# Fitting a minibinder to aminodeoxychorismate/anthranilate synthase component II

The chemical problem at this site is that greasy and charged side chains sit side by side, mostly on loops. A binder has to cover the hydrophobic parts while accommodating the acids, bases and backbone groups around them. The target is aminodeoxychorismate/anthranilate synthase component II from a Bacteroidales bacterium, and the binder is a helical protein of 68 residues. All structures here are computer models, and all binding outcomes are predictions drawn from them, not measurements.

Target sequence: MKIIIVDNYDSFTYNLVHIIEQHATEVVVKRIDEINISELQKFDKIVFSPGPGLPSDTNIMNKILDSYKDFKSILGVCLGHQAIAEYLGGSLLNMNEVNHGREFETIIIKEDYIFKNIPKRFYSGRYHSWIVNDQNLPDELEITSVDTKNQVMSIRHKILDIRGVQFHPESVMTKFGTKILENWVNQ

Starting binder: MSKFQLFFNFSMAFRKLAYKRAKEEGNLNPTKEQFRDIFEEHKEELMEKFGISEEKADELFEKVLKQF

In silico complex, binder last:
Amino acid sequence: MKIIIVDNYDSFTYNLVHIIEQHATEVVVKRIDEINISELQKFDKIVFSPGPGLPSDTNIMNKILDSYKDFKSILGVCLGHQAIAEYLGGSLLNMNEVNHGREFETIIIKEDYIFKNIPKRFYSGRYHSWIVNDQNLPDELEITSVDTKNQVMSIRHKILDIRGVQFHPESVMTKFGTKILENWVNQ
Amino acid sequence: MSKFQLFFNFSMAFRKLAYKRAKEEGNLNPTKEQFRDIFEEHKEELMEKFGISEEKADELFEKVLKQF
């Protein structure tokens, strides 16, 4: 598997790279302003990294989805998860709470290959103040996990191989995060 | 082509076909039976594309179907 990580200037991208490169044949990291869309053709899988701000602060992830959503396996993490939801017609809600460096319980509500051998309930690290709005989720997306307040923690496309996670699988606070990433890379 | 790469490429090809059909029919939540119907309709095309037997295509499809 050849994988590109689209880096939204995330402070912890190296944690994500370190985990993924243990399972991939080749891992390339490029910042959002270094991306040439046509050069992504050679990769099997694309990761949208975490990052500051909102998905609407840049258009590059939308352009990547336009070109490759039908052809490549795509995983969005935090900001990247939100970008996938918005691209397909969803919206975000501001939480008025800062969830930085806190451990929260995540509950799997729909089976998915990324959750193979993952307990239904697990703790995850979260670093966000925006969530995907569950009230207007696009028809082609479905929720696969939530927190104890029923806030969206992961989504998948019902048909294409596209997923997002709001939590940080690369965080040391996410005990099963390495296995989730392994499941995604190996599928 | 490795076994893992074959399965991955087969899965992506099937999902593209299924998504095209889902958009044409206005049904973005197909059942497993509807996915199987789509596969059976496109089976010969997929066999030719990947140079695989019917038995191998059926095997690969069953693995893909478990993901839905």

The binder's first helix lies across target Asp44, Phe71, Lys72 and the loop from Lys158 to Asp161. The binder loop after that helix and the C-terminal residues also meet the target. Each mutant is made from, and compared with, the working design, meaning the best one up to that point.

## L28V and F68Y

Predicted affinity for the L28V/F68Y mutant goes down sharply. Binder Leu28 lies against target Glu140, and binder Phe68 against target Ile159. The mutant cannot be placed reliably, so its contacts are unknown. Valine shortens one side chain and tyrosine brings a hydroxyl to a greasy contact; either could be responsible. The starting design stays.

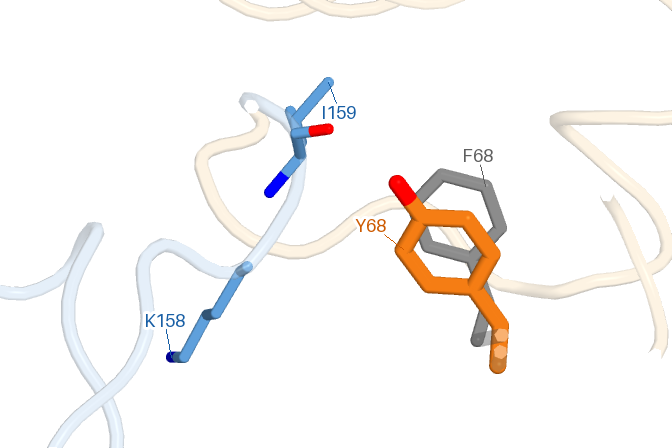
F68Y is overlaid on the earlier pose near target Lys158 and Ile159, with the old side chain gray, the new one orange and target residues blue. Each close-up shows one of several predicted models, with close polar atoms joined by dashes; some don't hold up in repeat predictions, and the text doesn't count them.

## L28F

The L28F mutant should bind the target more avidly than the working design. Where leucine reaches only target Glu140, the ring also covers Asp139. Even acidic residues have carbon surface to lean on, and a broad ring plausibly uses more of it. Binder Lys16 also gains target Asp70, while binder Tyr19 and Phe35 let go of target Ile159. L28F is carried forward.

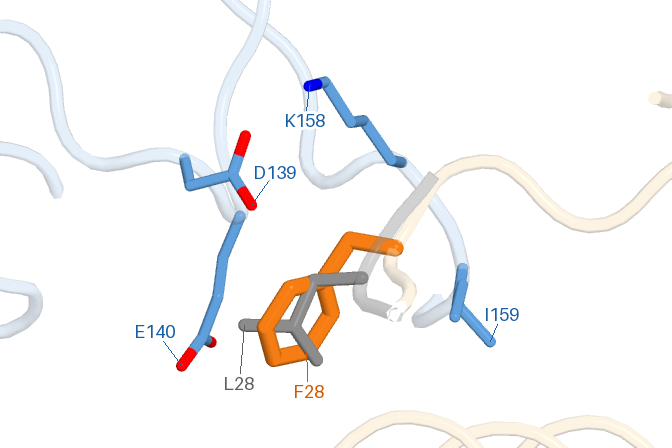
L28F is shown with target Asp139, Glu140, Lys158 and Ile159.

## F4V and F28L

Together, F4V and F28L are predicted to destabilize the complex severely. Binder Phe4, in the first helix, rests against target Met1, Asn186 and Gln187, whereas valine makes no lasting contact. The restored Leu28 still touches target Asp139 and Glu140. Since undoing L28F should cost only what it gained, the short valine probably adds to the loss. Neither change is kept.

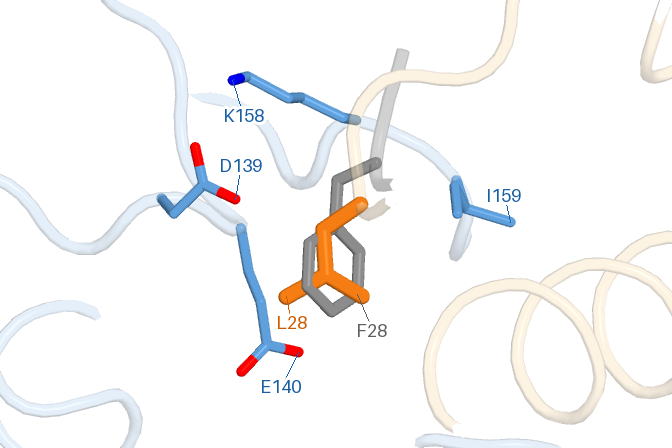
F28L is shown with target Asp139, Glu140, Lys158 and Ile159.

## R15Y

With R15Y, expected binding falls a long way. Binder Arg15, midway along the first helix, hydrogen-bonds to the backbone of target Ile159 and lies along Leu160 and Asp161. The tyrosine mutant has no dependable bound model. A rigid, neutral ring presumably cannot replace a flexible, positive hydrogen-bond donor here, so Arg15 stays.

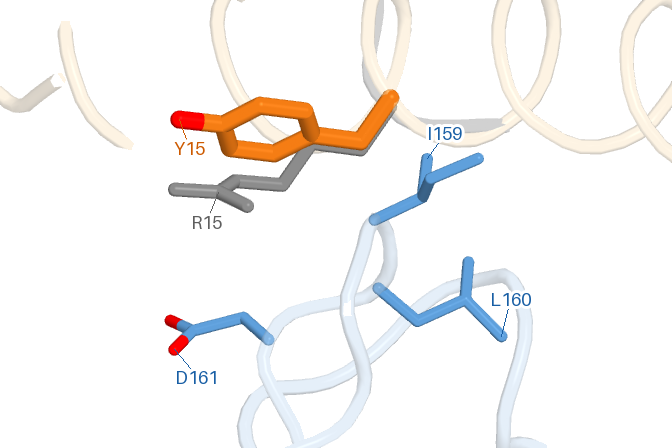
R15Y is overlaid on the earlier pose beside target Ile159, Leu160 and Asp161.

## M12I

M12I gives a better predicted binder. Methionine at this first-helix position touches target Phe71, Lys72 and Asp161. Isoleucine keeps Phe71 and Lys72 but gives up Asp161, and binder Arg15 now nestles against target Ile159. A compact, less flexible hydrophobe may suit the phenyl ring and lysine stem while leaving the arginine room to settle. M12I joins L28F in the working design.

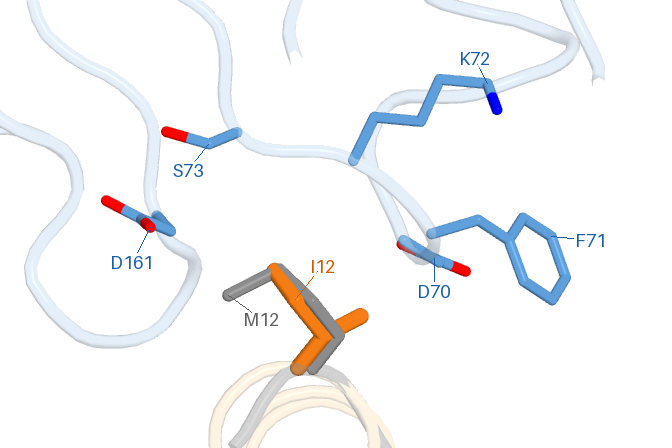
M12I is shown with target Phe71, Lys72 and Asp161.

## I12R and Q67Y

Against the working design, I12R with Q67Y computes as strongly negative for binding. Binder Arg12 looks productive: it forms a salt bridge with target Asp44 and hydrogen-bonds to the backbones of Asp44 and Phe71. But it also sits near the positive target Lys72, and binder Arg15 loses some of its packing.

Near the binder's C-terminus, Gln67 hydrogen-bonds to target Gln187 and, through its own backbone, to target Arg156. Tyrosine loses those bonds and simply rests against target Tyr113 and Gln187. The blame cannot be divided, but a new salt bridge clearly does not guarantee a better prediction. Both changes are dropped.

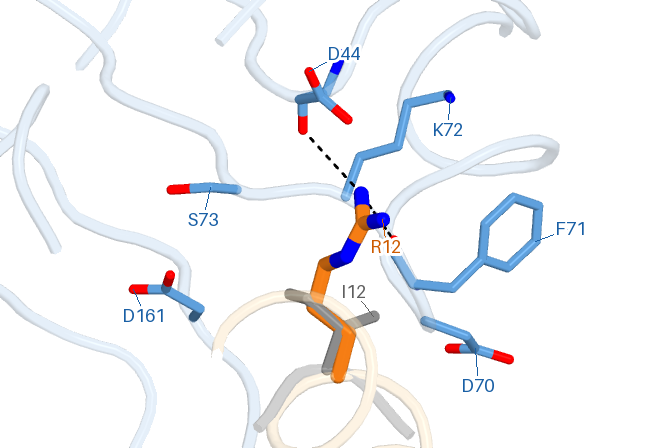
I12R is shown with target Asp44, Phe71 and Lys72.

## A22P

Predicted affinity for the A22P mutant drops steeply. Binder Ala22 only grazes target Ile159, so direct contact explains little, and the mutant finds no convincing placement. Proline lacks the backbone NH that a helix needs, and it probably distorts the helix carrying much of the interface. Ala22 stays.

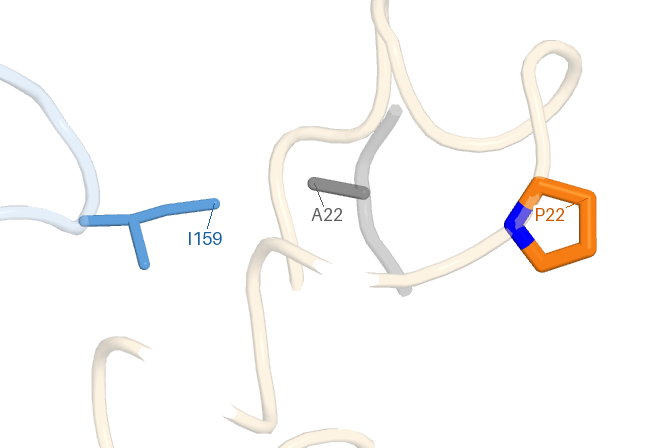
A22P is overlaid on the earlier pose near target Ile159.

## Y19V and Q67D

The Y19V/Q67D mutant should bind far less avidly than the working design. Binder Tyr19, on the first helix, lies among target Lys69, His157 and Leu160 and hydrogen-bonds to Glu140. Valine removes both ring and hydroxyl, while aspartate shortens and charges binder position 67. With no trustworthy pose, the two effects cannot be separated. Neither change is kept.

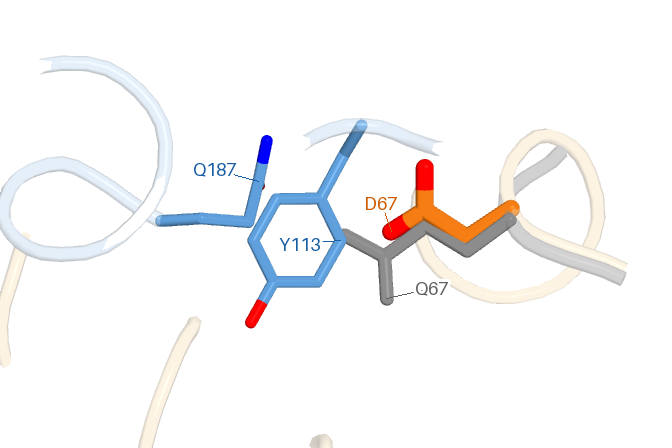
Q67D is overlaid on the earlier pose near target Tyr113 and Gln187.

## Y19D

Y19D is predicted to destabilize the complex greatly. The modelling gives no secure pose, but aspartate would remove the ring that covers target His157 and Leu160 and replace the donor to Glu140 with a like charge. The position seems to need bulk and a hydrogen-bond donor, which valine also lacks. Tyr19 stays.

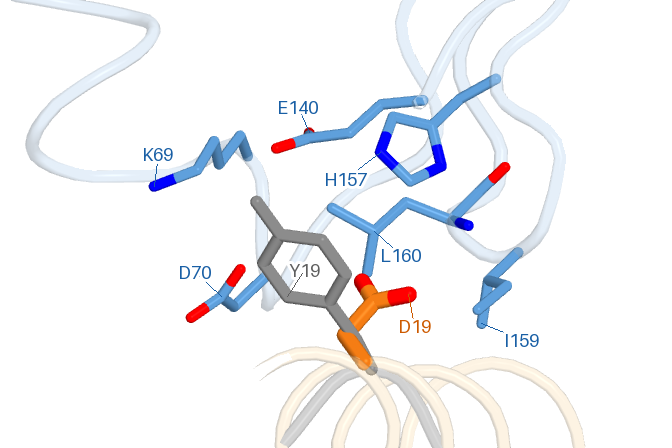
Y19D is overlaid on the earlier pose among target Lys69, Glu140, His157 and Leu160.

## R15F and F28S

When R15F and F28S are combined, expected binding plunges. Phenylalanine cannot donate the hydrogen bond from binder position 15 to the target Ile159 backbone, and serine offers little to cover target Asp139 and Glu140. No reliable complex emerges. The result echoes R15Y, although either change could account for it, and both are discarded.

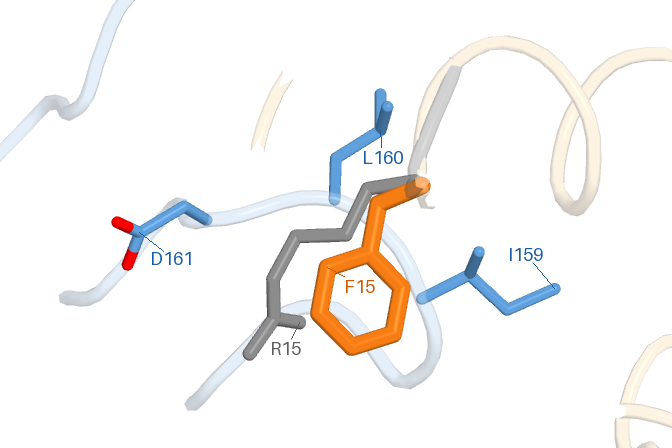
R15F is overlaid on the earlier pose beside target Ile159, Leu160 and Asp161.

## N29K

N29K makes a much worse predicted binder. In the working design, binder loop residue Asn29 touches and hydrogen-bonds to target Lys158. The mutant's placement is uncertain, but lysine would swap a short, neutral partner for a long one of the same charge as Lys158. The shape of the binder loop may suffer too. Asn29 stays.

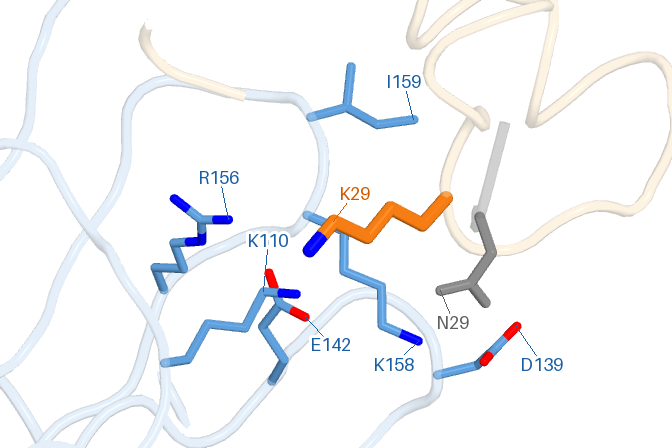
N29K is overlaid on the earlier pose near target Asp139, Arg156 and Lys158.

## F28M and N29I

The computed comparison for F28M with N29I is heavily negative for binding. Methionine replaces the flat ring over target Asp139 and Glu140, and isoleucine has no side-chain group that can hydrogen-bond to target Lys158. There is no credible pose to show which matters more. The working design keeps its loop.

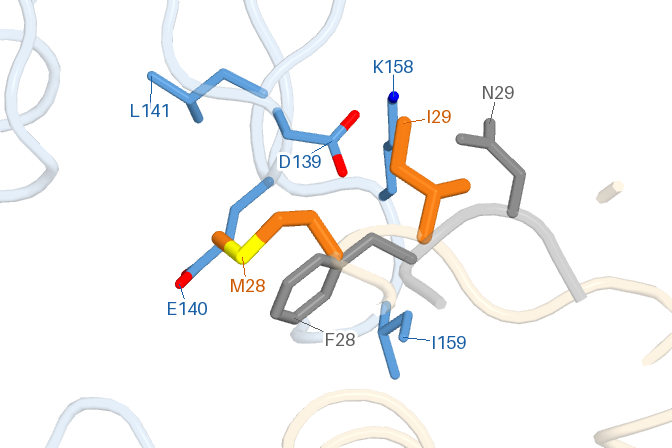
N29I and F28M are overlaid on the earlier pose near target Asp139, Glu140 and Lys158.

## K16R

Predicted affinity for the K16R mutant stays about the same. Both side chains reach from the first helix to target Asp70 and Phe71, and the only addition is a contact between binder Tyr19 and target Asp70. A long stem with a positive tip seems adequate in either form. Lys16 is retained.

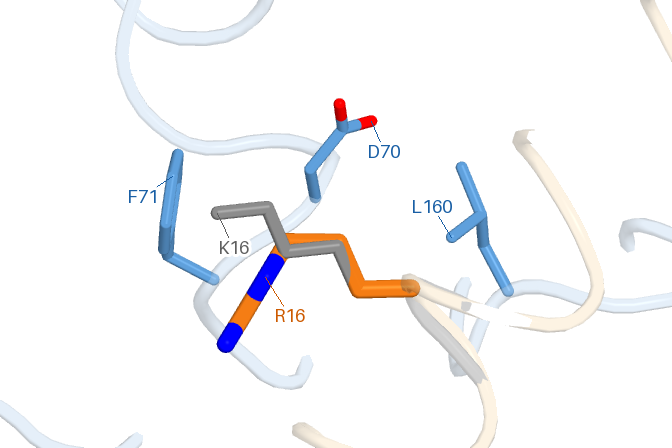
K16R is shown with target Asp70, Phe71 and Leu160.

## R15E

The R15E mutant should bind much less avidly than the working design. Binder Arg15 sits close to target Arg163, so reversing its charge could look attractive on paper. However, glutamate cannot donate to the target Ile159 backbone and would lie beside target Asp161, and the mutant does not settle into a clear pose. Taken with the aromatic replacements, this suggests that arginine's hydrogen bond and fit outweigh the nearby repulsion. Arg15 stays.

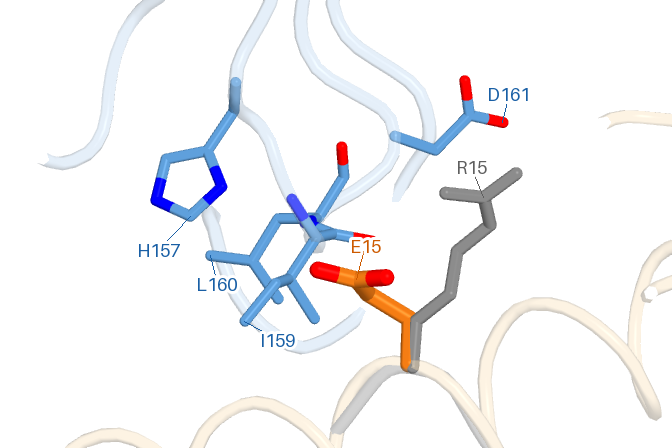
R15E is overlaid on the earlier pose beside target Ile159, Leu160 and Asp161.

## Q67D

Q67D by itself is predicted to leave the complex far less stable. The bound arrangement is unresolved, but the shorter aspartate may fail to reach target Gln187 or to hold the binder backbone against target Arg156. This change would have been enough to sink the Y19V/Q67D pair, so that mutant says little about valine. Gln67 stays.

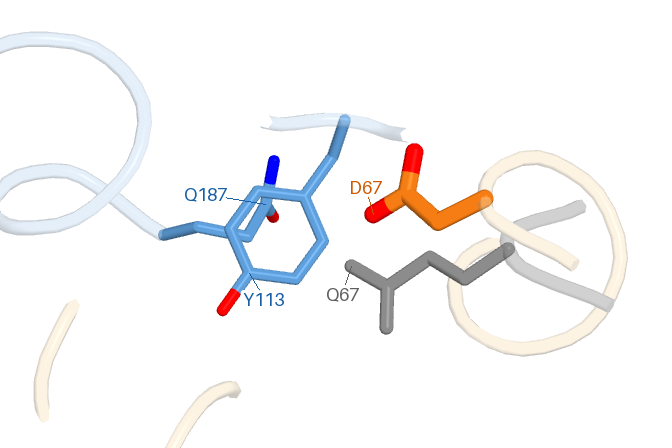
Q67D is overlaid on the earlier pose with target Tyr113 and Gln187.

## F68K

With F68K, expected binding goes down drastically. The binder's terminal Phe68 leans on target Ile159, whereas lysine finds no stable partner. The binder shifts, and its Arg15 loses contact with target Leu160 and Asp161. This hydrophobic contact apparently helps position the rest of the interface, so Phe68 stays.

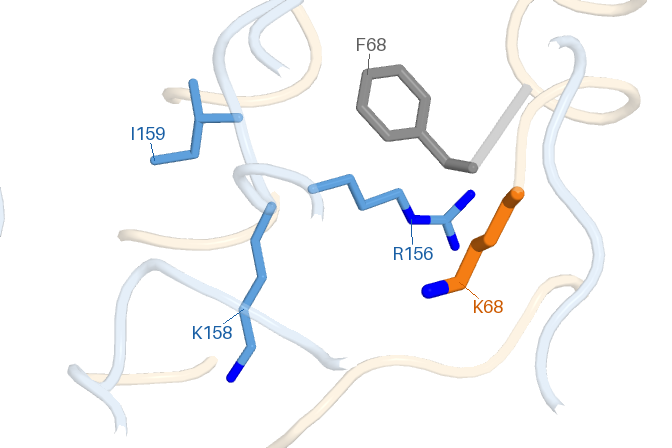
F68K is shown with target Arg156, Lys158 and Ile159.

## F28R

F28R yields a far worse predicted binder. Target Asp139 and Glu140 might seem to invite an arginine, yet the mutant has no well-defined pose. Exposed salt bridges often earn little, and binder position 28 appears to need hydrophobic packing more than an opposite charge. Phe28 stays.

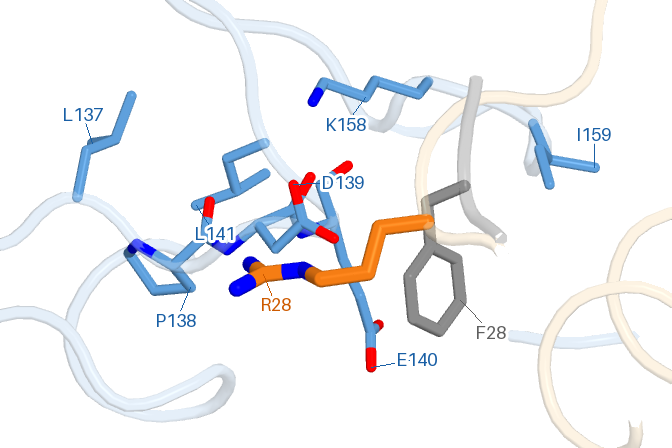
F28R is overlaid on the earlier pose near target Asp139, Glu140, Lys158 and Ile159.

## F4Q and F8H

Compared with the working design, F4Q with F8H computes as positive for binding. Binder Gln4 keeps contact with target Met1 and Asn186, releases Gln187, and hydrogen-bonds to the backbones of Val185 and Asn186. Binder His8 keeps target Met1, Asp44 and Lys45, releases Ser73, and hydrogen-bonds to the Asp44 backbone. Binder Gln5 and Phe7 also pick up target Met1 and Gln187, respectively.

Both new side chains seem long enough to preserve packing, unlike Val4, while satisfying backbone groups that phenylalanine cannot. Neither is tested alone, so they share the credit, and both are carried forward.

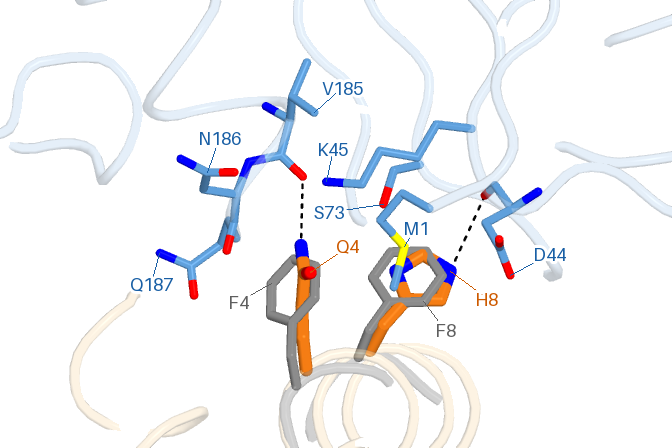
F4Q and F8H are shown with target Met1, Asp44, Lys45, Val185 and Asn186.

## The resulting design

The best design overall carries F4Q, F8H, M12I and L28F. It is predicted to bind far better than the starting binder, and its interface is modelled with confidence.

Final binder: MSKQQLFHNFSIAFRKLAYKRAKEEGNFNPTKEQFRDIFEEHKEELMEKFGISEEKADELFEKVLKQF

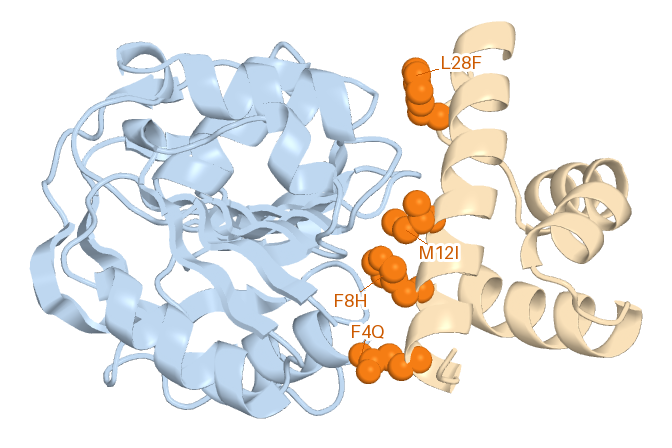
The whole final complex is shown with the target pale blue, the binder pale orange and the side chains that differ from the start as orange spheres.

## What this target wants from a binder

The predictions favor an unbroken first helix with Arg15 bonding to the target Ile159 backbone and Tyr19 bonding to target Glu140. They favor a compact hydrophobe at binder position 12 against target Phe71 and Lys72, and accept lysine or arginine at 16. At binder positions 4 and 8, they prefer glutamine and histidine as a pair, combining packing with hydrogen bonds to the target backbone.

Beyond that helix, they favor phenylalanine at binder position 28 over target Asp139 and Glu140, and at 68 against target Ile159. Neutral amides suit binder positions 29 and 67, facing target Lys158 and Gln187.

The models argue against proline at binder position 22, against replacing Arg15, and against charges at 19, 28, 29, 67 or 68. An opposite charge nearby on the target is a poor reason to give up a well-fitted ring or a backbone hydrogen bond.